A minibinder for a DsbD N-terminal domain

The target is the thiol:disulfide interchange protein DsbD N-terminal domain-containing protein from Sandaracinus amylolyticus.

Target sequence: MLAISIATFVARAQSAPAIEVALDPPARIAVGARAEVIVRVRAGERAGRPMLITPSSEGSAIEVVRGRLTRGDAEDASGELRFRVPIVARTAGTAVMRVRIDGFECEAGHCRALVVEASAPIEVLPAS

Starting binder sequence: MKKVVQIEVGGVFLVLREDDEGKKIYEAFENVDGKPSDIPKVRTENKDLFEEWIKEDLPGLSPEKIEEIMKKLS

The two are predicted to dock like this:
């Protein structure tokens, strides 16, 4: 009798985000370094719908080279979309990398926009 | 709610509306016997996302036509 798993479904059904976003930045980089922040997006069937990725940074320690990516920029691996967001370290200090994702949730041919945001800190070290 | 622009293209009506606070809302309605459907196919406040929807869901539009449409929805 393996009916025990039923209770697991009930406990979690209401809180799952429609689009899940995680950032994989370098934790630390030196002034003058160029790097890519990997933005991983799990959207299920929404991954086949139009999507806009808007990366930005707080502060001046890093520069985000591309401020807009679309679904066509993604690399698809095992149901996970991956976006390479190029950055440049400009001044020593702490930056916050932010990503806004605008997508659609569709039901019966009708689509409503969704917004999901994620962020991660990046420490920029002096060149020496 | 104030309708600002309506464009018929690709079997849909593309509509720009403004709410009472001046916020722009972009919608697309299916063309049902010459009239917009009761419920929009898509609704967003994000103009750039709406452009991506147009590119993917309205086949046969050239990049130049899409640019023209987006200027009218400005």
């Amino acid at each position: 009798m393996l009916a025990i798993s039923i209770a697991t479904f009930v406990a979690r059904a209401q809180s799952a985000p429609a689009i899940e976003v995680a950032l994989d930045p370098p934790a630390r980089i030196a002034v003058g370094a160029r790097a890519e922040v990997i933005v991983r997006v799990r959207a299920g069937e929404r991954a086949g719908r139009p999507m806009l990725i808007t990366p930005s940074s707080e502060g001046s320690a890093i520069e985000v080279v591309r401020g807009r990516l679309t679904r066509g920029d993604a690399e698809d691996a095992s149901g996970e979309l991956r976006f390479r967001v190029p950055i440049v370290a400009r001044t020593a200090g702490t930056a916050v990398m932010r990503v806004r994702i605008d997508g659609f949730e569709c039901e019966a041919g009708h689509c409503r926009a969704l917004v999901v945001e994620a962020s991660a800190p990046i420490e920029v070290l002096p060149a020496s | 709610m104030k309708k600002v622009v309506q464009i018929e293209v690709g079997g849909v009506f593309l509509v720009l509306r403004e709410d009472d606070e001046g916020k722009k809302i972009y919608e697309a309605f299916e063309n049902v016997d010459g009239k917009p459907s009761d419920i929009p196919k898509v609704r967003t406040e994000n103009k750039d996302l709406f452009e991506e929807w147009i590119k993917e869901d309205l086949p046969g539009l050239s990049p130049e036509k899409i640019e023209e449409i987006m200027k009218k929805l400005s």

Every structure and binding outcome described here comes from computational prediction, and none has been measured in an experiment.

What happens if the starting binder takes the changes Ile39Val, Asp48Met, Leu49Trp and Glu56Tyr? Predicted binding is much weaker. In the starting design, loop residue Ile39 rests against the target's His110. On the binder's first helix, Asp48 forms a salt bridge with target Arg68, Leu49 lies against target Met51, Asp102, Gly103 and Phe104, and Glu56 touches target Pro50. Methionine cannot keep the salt bridge and tryptophan may be too bulky, but the variant has no reliable placement from which to judge either idea. The starting sequence remains the working design.

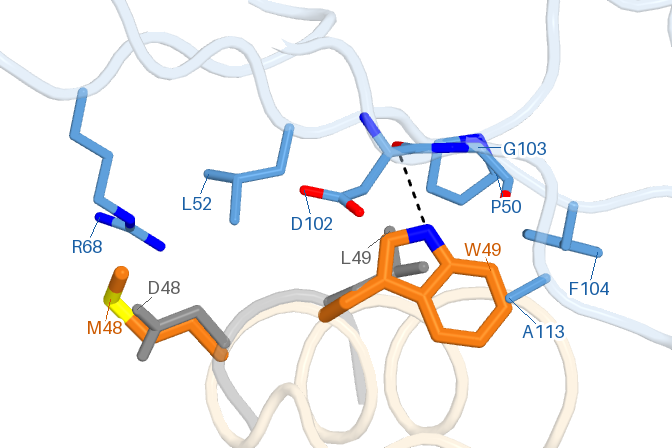
Leu49Trp and Asp48Met near target Leu52, Arg68 and Phe104, with old side chains in gray, new ones in orange and target residues in blue. These views use one predicted model apiece and draw its polar contacts as dashes; the text goes by what most predictions agree on, which may be fewer bonds.

How do Lys41Arg, Glu52Asp and Glu56Pro fare together? Predicted affinity is far lower, and the complex becomes uncertain. Lys41, on the binder's fourth strand, makes a backbone-to-backbone hydrogen bond with target Cys111, which arginine could in principle keep. On the helix, aspartate shortens the side chain that meets target Thr70, and proline lacks the backbone NH that helical hydrogen bonding needs. Either might contribute to the loss.

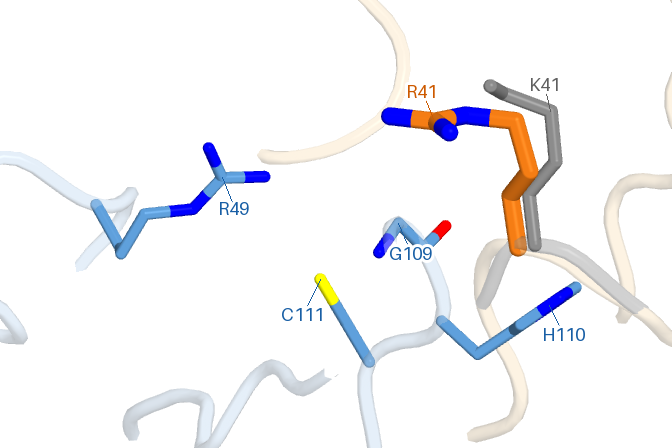
Lys41Arg near target Gly109, His110 and Cys111, with the variant laid onto the earlier design's pose.

What about Ile39Leu, Asn46Pro and Glu52Asp? This trial is predicted to impair binding. Asn46, in the loop leading into the binder's first helix, hydrogen bonds to target Asp102, and proline has no donor to offer in its place. The side chains facing target His110 and Thr70 also change, and with no dependable model of the complex, their effects cannot be separated.

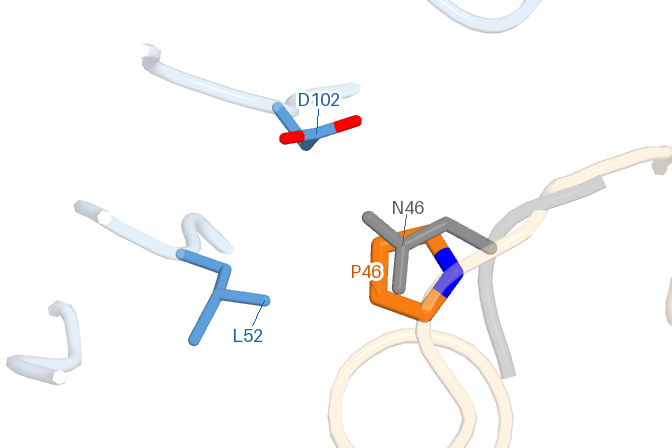
Asn46Pro beside target Leu52 and Asp102.

What follows from placing Lys41Leu and Thr44Met on the fourth strand? The variant is inferior by the score. Leu41 keeps the backbone bond to target Cys111. Where Thr44 only grazes target Ala113, Met44 settles against target Phe104, and the binder's Glu52 gains a salt bridge with target Arg68. These contacts look favorable and do not explain the decline.

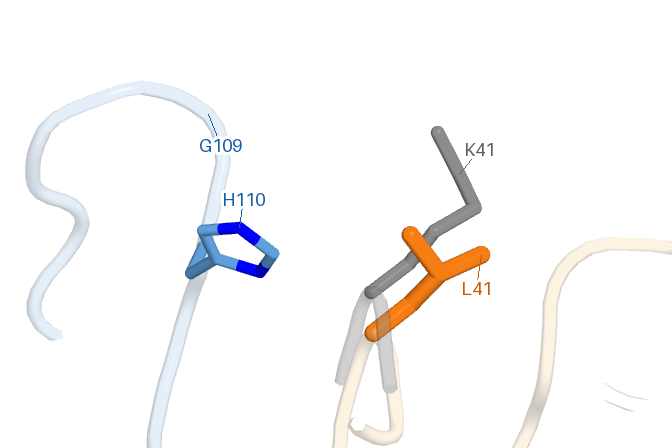
Lys41Leu next to target Gly109 and His110.

How does the binder respond to Asn46Lys and Glu56Val? Predicted binding is weaker, with no clear bound arrangement. Lysine might seem a natural partner for target Asp102, but it is longer and more flexible than the asparagine that bonds there. Valine, replacing the glutamate against target Pro50, branches close to the backbone and is less at home in a helix. Either change could be responsible.

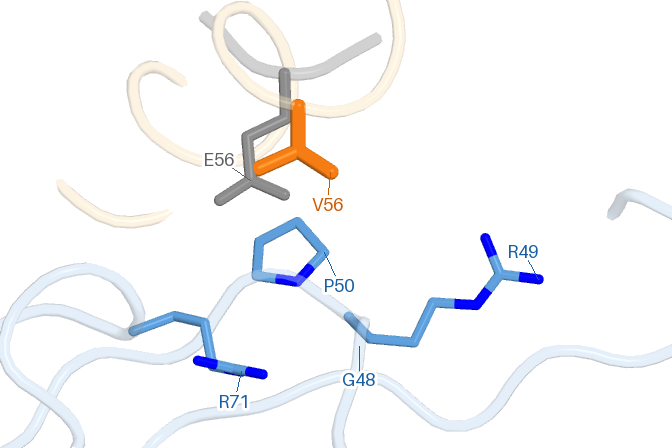
Glu56Val near target Gly48, Arg49, Pro50 and Arg71.

What if the changes are Asn46Asp and Glu52Asn? They are predicted to be strongly deleterious, and the binder's position becomes unreliable. Aspartate resembles asparagine in shape, but it replaces a hydrogen bond donor with a negative charge that plausibly repels target Asp102. Asn52, meanwhile, has neither the charge nor the reach of the glutamate beside target Thr70.

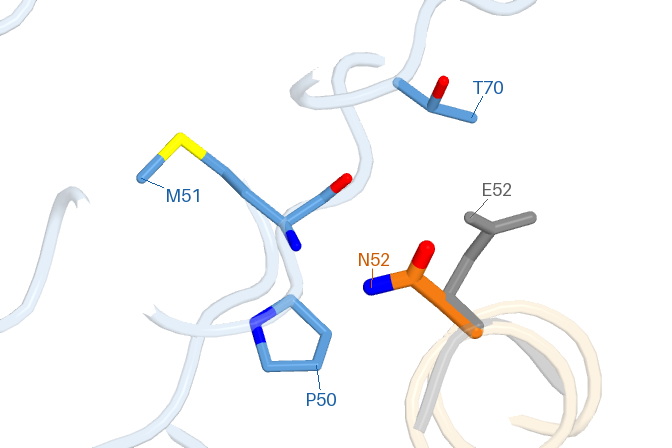
Asn52 from Glu52Asn near target Pro50, Met51 and Thr70, with the variant laid onto the earlier design's pose.

Where do Val42Leu, Thr44Tyr and Glu56Trp lead? Predicted affinity drops sharply. The binder's Val42 sits against target Phe104 and Cys111, Thr44 skims target Ala113, and Glu56 meets target Pro50. Every replacement is larger, so crowding is a reasonable guess, although the predicted complex is too uncertain to reveal a clash.

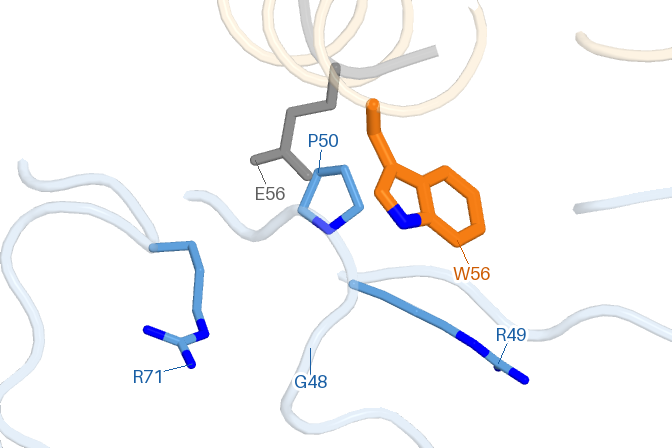
Glu56Trp near target Gly48, Arg49, Pro50 and Arg71.

What is the effect of Ile39Ser, Thr44Lys and Glu56Ala? The variant is far inferior by the score and finds no convincing placement. Serine and alanine offer less surface to target His110 and Pro50, while lysine brings a charge near the small, nonpolar target Ala113. Thinner contact at both ends of the interface may be part of the cause.

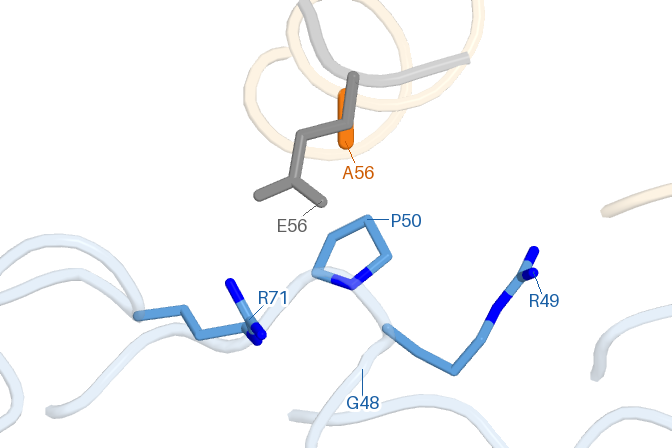
Glu56Ala near target Gly48, Pro50 and Arg71, with the variant laid onto the earlier design's pose.

How does Lys41Leu behave when paired with Glu52Gly? Predicted binding is much weaker, and the complex is poorly defined. The earlier Leu41 variant keeps its backbone bond to target Cys111 and loses less, which casts suspicion on Gly52. Glycine removes the side chain touching target Thr70 and tends to loosen helices. That earlier variant also carries Met44, however, so the comparison is imperfect.

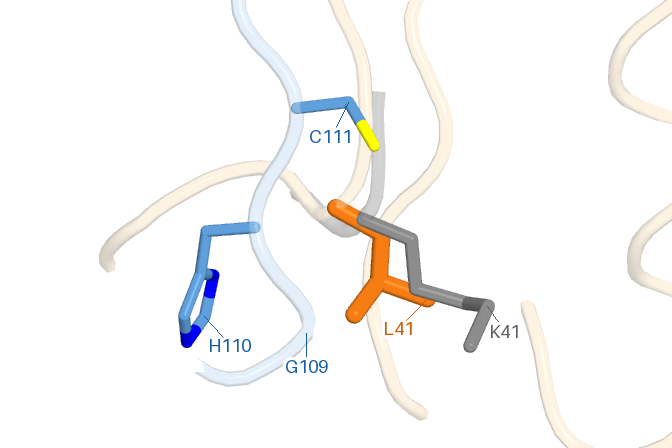
Lys41Leu beside target Gly109, His110 and Cys111.

What comes of Trp53Ile and Glu56Phe, both on the first helix? The pair is predicted to impair binding severely. The binder's Trp53 spreads its broad ring system against target Pro50 and Phe104, an area isoleucine is unlikely to cover. Phenylalanine at 56 could in principle stack on Pro50, but no trustworthy complex emerges to show it doing so.

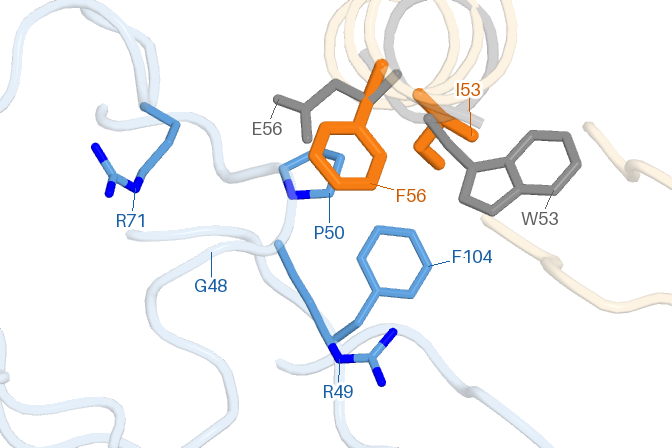
Glu56Phe and Trp53Ile near target Arg49, Pro50 and Phe104.

What do Arg43Pro and Leu49Ala do? Predicted affinity is lower. Pro43, like the arginine before it on the fourth strand, only brushes the target. Ala49 keeps contact with target Asp102 but lets go of Met51, Gly103 and Phe104, probably leaving a hydrophobic patch underfilled, and the binder's Ile39 slips off target His110. Binder Lys41 gains a hydrogen bond to the backbone of target Gly109, and binder Glu52 a salt bridge with target Arg68, though binder Lys55 also brings its like charge near that arginine.

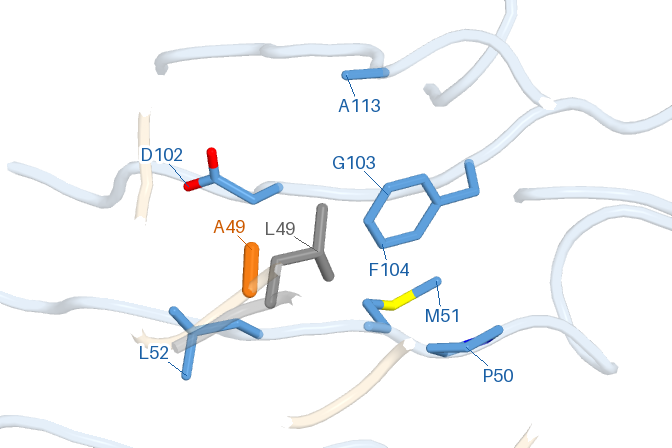
Leu49Ala facing target Met51, Asp102, Gly103 and Phe104.

How do Ile39Arg, Arg43Thr and Glu56His compare with the working design? They are predicted to improve binding. Arg39 still lies against target His110 and adds a hydrogen bond to it. Thr43 makes backbone-to-backbone hydrogen bonds with target Cys111 and Ala113, which Arg43 hardly reaches. Threonine favors strand geometry, so it may help the binder's strand pair with the target's. His56 keeps the contact with target Pro50 and bonds to the backbone of target Gly48. The credit cannot be divided, and all three changes enter the working design.

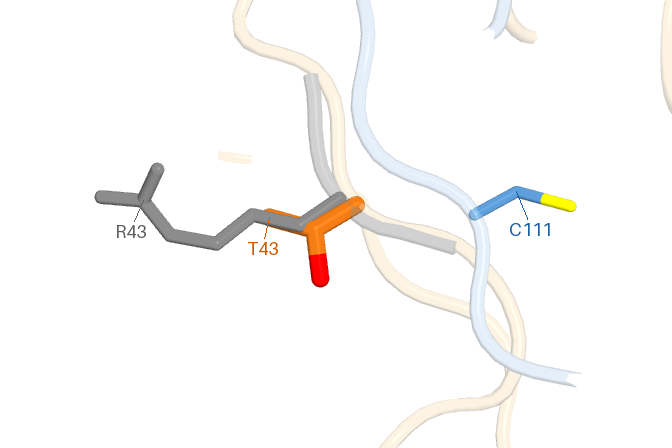
Arg43Thr beside target Cys111.

What happens when Val42Ala and Leu49Phe are added? Predicted binding is stronger. In the working design, Leu49 touches target Met51, Leu52, Asp102 and Phe104. Phe49 keeps these and extends to target Pro50, Gly103 and Ala113, suggesting that a flat ring fills the patch more completely. Ala42 stays against target Phe104 while giving up Cys111, and its smaller size may leave room for that ring. The binder's His56 loses its bond to target Gly48, yet the pair comes out ahead and is carried forward.

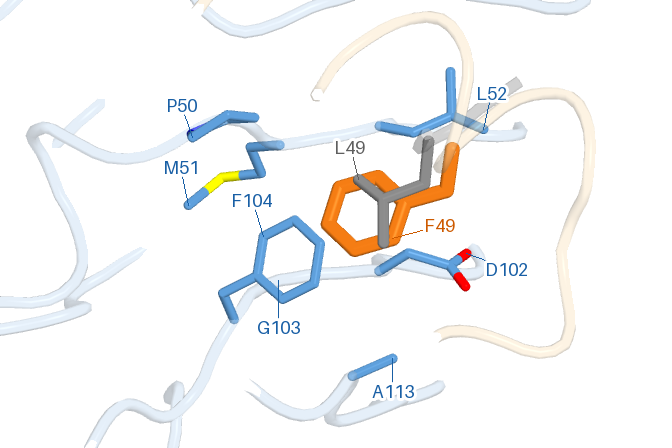
Leu49Phe among target Pro50, Met51, Leu52, Asp102, Gly103, Phe104 and Ala113.

What is the result of Pro40Met and Phe49Leu? The variant is far inferior by the score. The binder's loop residue Pro40 makes a backbone hydrogen bond with target His110, whereas Met40 merely grazes target Gly109 and His110, perhaps because the loop is no longer held in shape. Leu49 withdraws from target Pro50, Leu52, Gly103 and Ala113, and binder Ala42 parts from target Phe104. Binder Lys55 moves away from target Arg68, but any relief from repulsion appears too small to compensate.

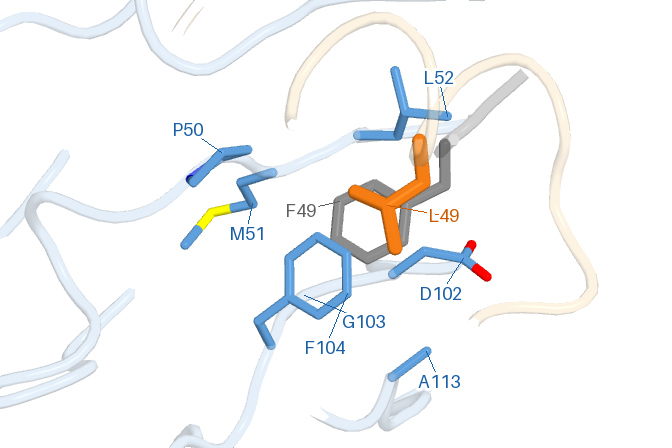
Phe49Leu facing target Met51, Asp102, Phe104 and their neighbors.

And if Arg39Phe accompanies Ala42Val and Phe49Leu? The combination is predicted to be deleterious. Phe39 makes no lasting contact where arginine lies against target His110, and binder Pro40 loses its backbone bond to that histidine, although binder Thr43 gains a hydrogen bond to it. Val42 still meets target Phe104, while Leu49 again covers less than phenylalanine. This fits a preference for Phe49 without isolating it.

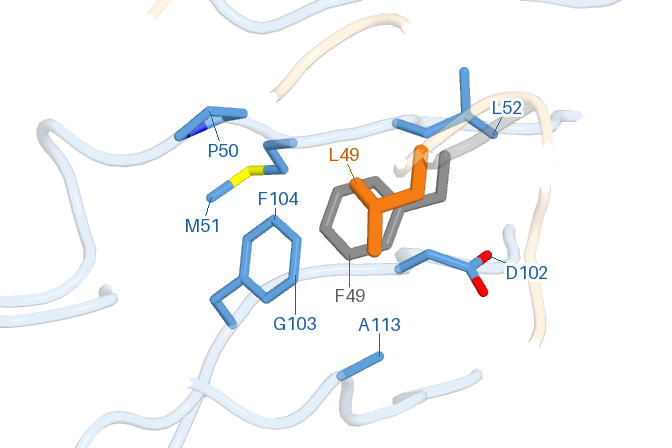
Phe49Leu near target Pro50, Leu52, Phe104 and Ala113.

How does the working design take Pro40Lys, Asn46Phe and Phe49Lys? Predicted affinity is much lower, and no credible complex forms. Lys40 removes the rigid proline beside target His110, Phe46 cannot hydrogen bond to target Asp102, and Lys49 puts a charge where a ring covers mostly nonpolar surface. Any of these could account for the loss.

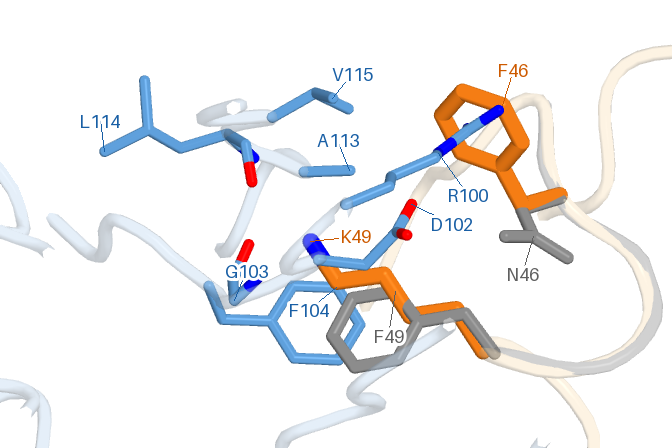
Phe49Lys and Asn46Phe near target Arg100, Asp102, Phe104 and Ala113, with the variant laid onto the earlier design's pose.

What about Tyr26Trp on the binder's third strand and Lys72Arg on its second helix? They are predicted to be about neutral. Neither position has a lasting contact with the target before or after, and both changes keep the character of the side chain, which probably explains the lack of effect. The working design stays as it is.

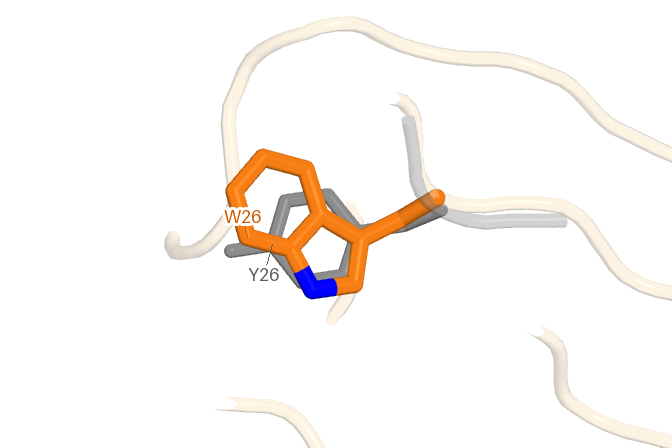
Tyr26Trp, with no target residue close enough to be drawn.

What follows from Arg39Lys, Lys41Gln, Glu51Lys and Lys55Arg? Predicted binding is much weaker. Lys39 and Gln41 preserve the contacts with target His110 and Cys111, and binder His56 regains its bond to target Gly48. The clearest loss is at target Arg68. In the working design, binder Glu51 and Glu52 both form salt bridges with it, and both bridges now disappear, with neither Lys51 nor Arg55 staying in contact. The charge reversal at 51 is a likely cause, since it makes this helix face less welcoming to an arginine.

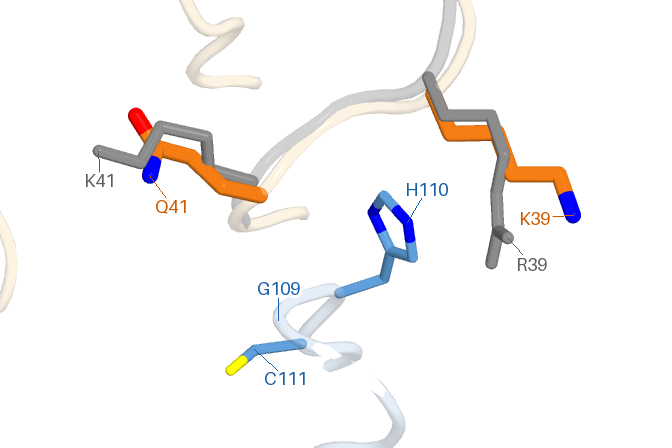
Lys41Gln and Arg39Lys beside target Gly109, His110 and Cys111.

How do Val4Leu, Lys47Leu, Asp57Asn and Gly60Ser fare? The variant is superior by the score. Leu4 on the binder's first strand, Leu47 on its first helix and Ser60 in a loop make no steady contact with the target, and neither do the residues they replace. Asn57 loses the faint touch that aspartate makes with target Pro50. The contacts do not explain the gain, which might instead come through the binder's own fold. All four changes are kept.

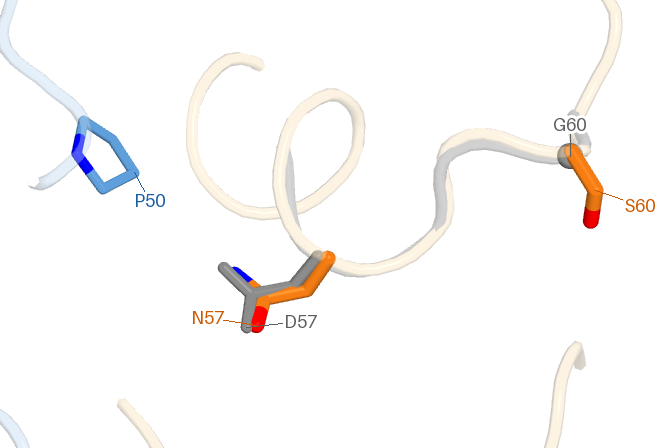
Asp57Asn and Gly60Ser, with target Pro50.

The best design overall therefore carries Val4Leu, Ile39Arg, Val42Ala, Arg43Thr, Lys47Leu, Leu49Phe, Glu56His, Asp57Asn and Gly60Ser. Its predicted binding is far stronger than that of the starting design, and its interface is modelled with confidence.

Final binder sequence: MKKLVQIEVGGVFLVLREDDEGKKIYEAFENVDGKPSDRPKATTENLDFFEEWIKHNLPSLSPEKIEEIMKKLS

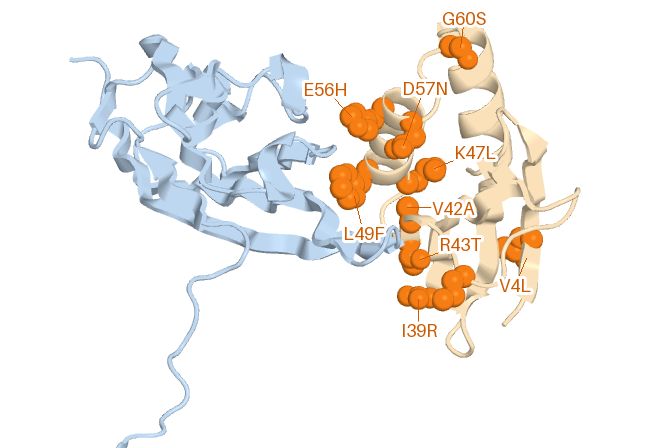
The whole final complex, with the target in pale blue, the binder in pale orange and side chains that differ from the start as orange spheres.

What, then, does this target want from a binder? The predictions favor a strand that pairs with the target's backbone at Cys111 and Ala113, here through binder Lys41 and Thr43. Leading into it, Arg39 and a rigid Pro40 hold target His110. They also favor phenylalanine at binder position 49, covering the patch around target Met51, Leu52 and Phe104, with a small Ala42 and a broad Trp53 sharing Phe104. At the edges, they favor the neutral donor Asn46 for target Asp102, histidine at 56 against target Pro50, and acidic side chains at 48, 51 and 52 for target Arg68.

The predictions argue against replacing Pro40, Asn46 or Trp53, shortening Glu52, or making position 51 positive. At position 49, variants with alanine, lysine or tryptophan, or with a return to leucine, all lose ground. Because every trial combines changes, these preferences are inferences about single positions, best supported where the same pattern recurs.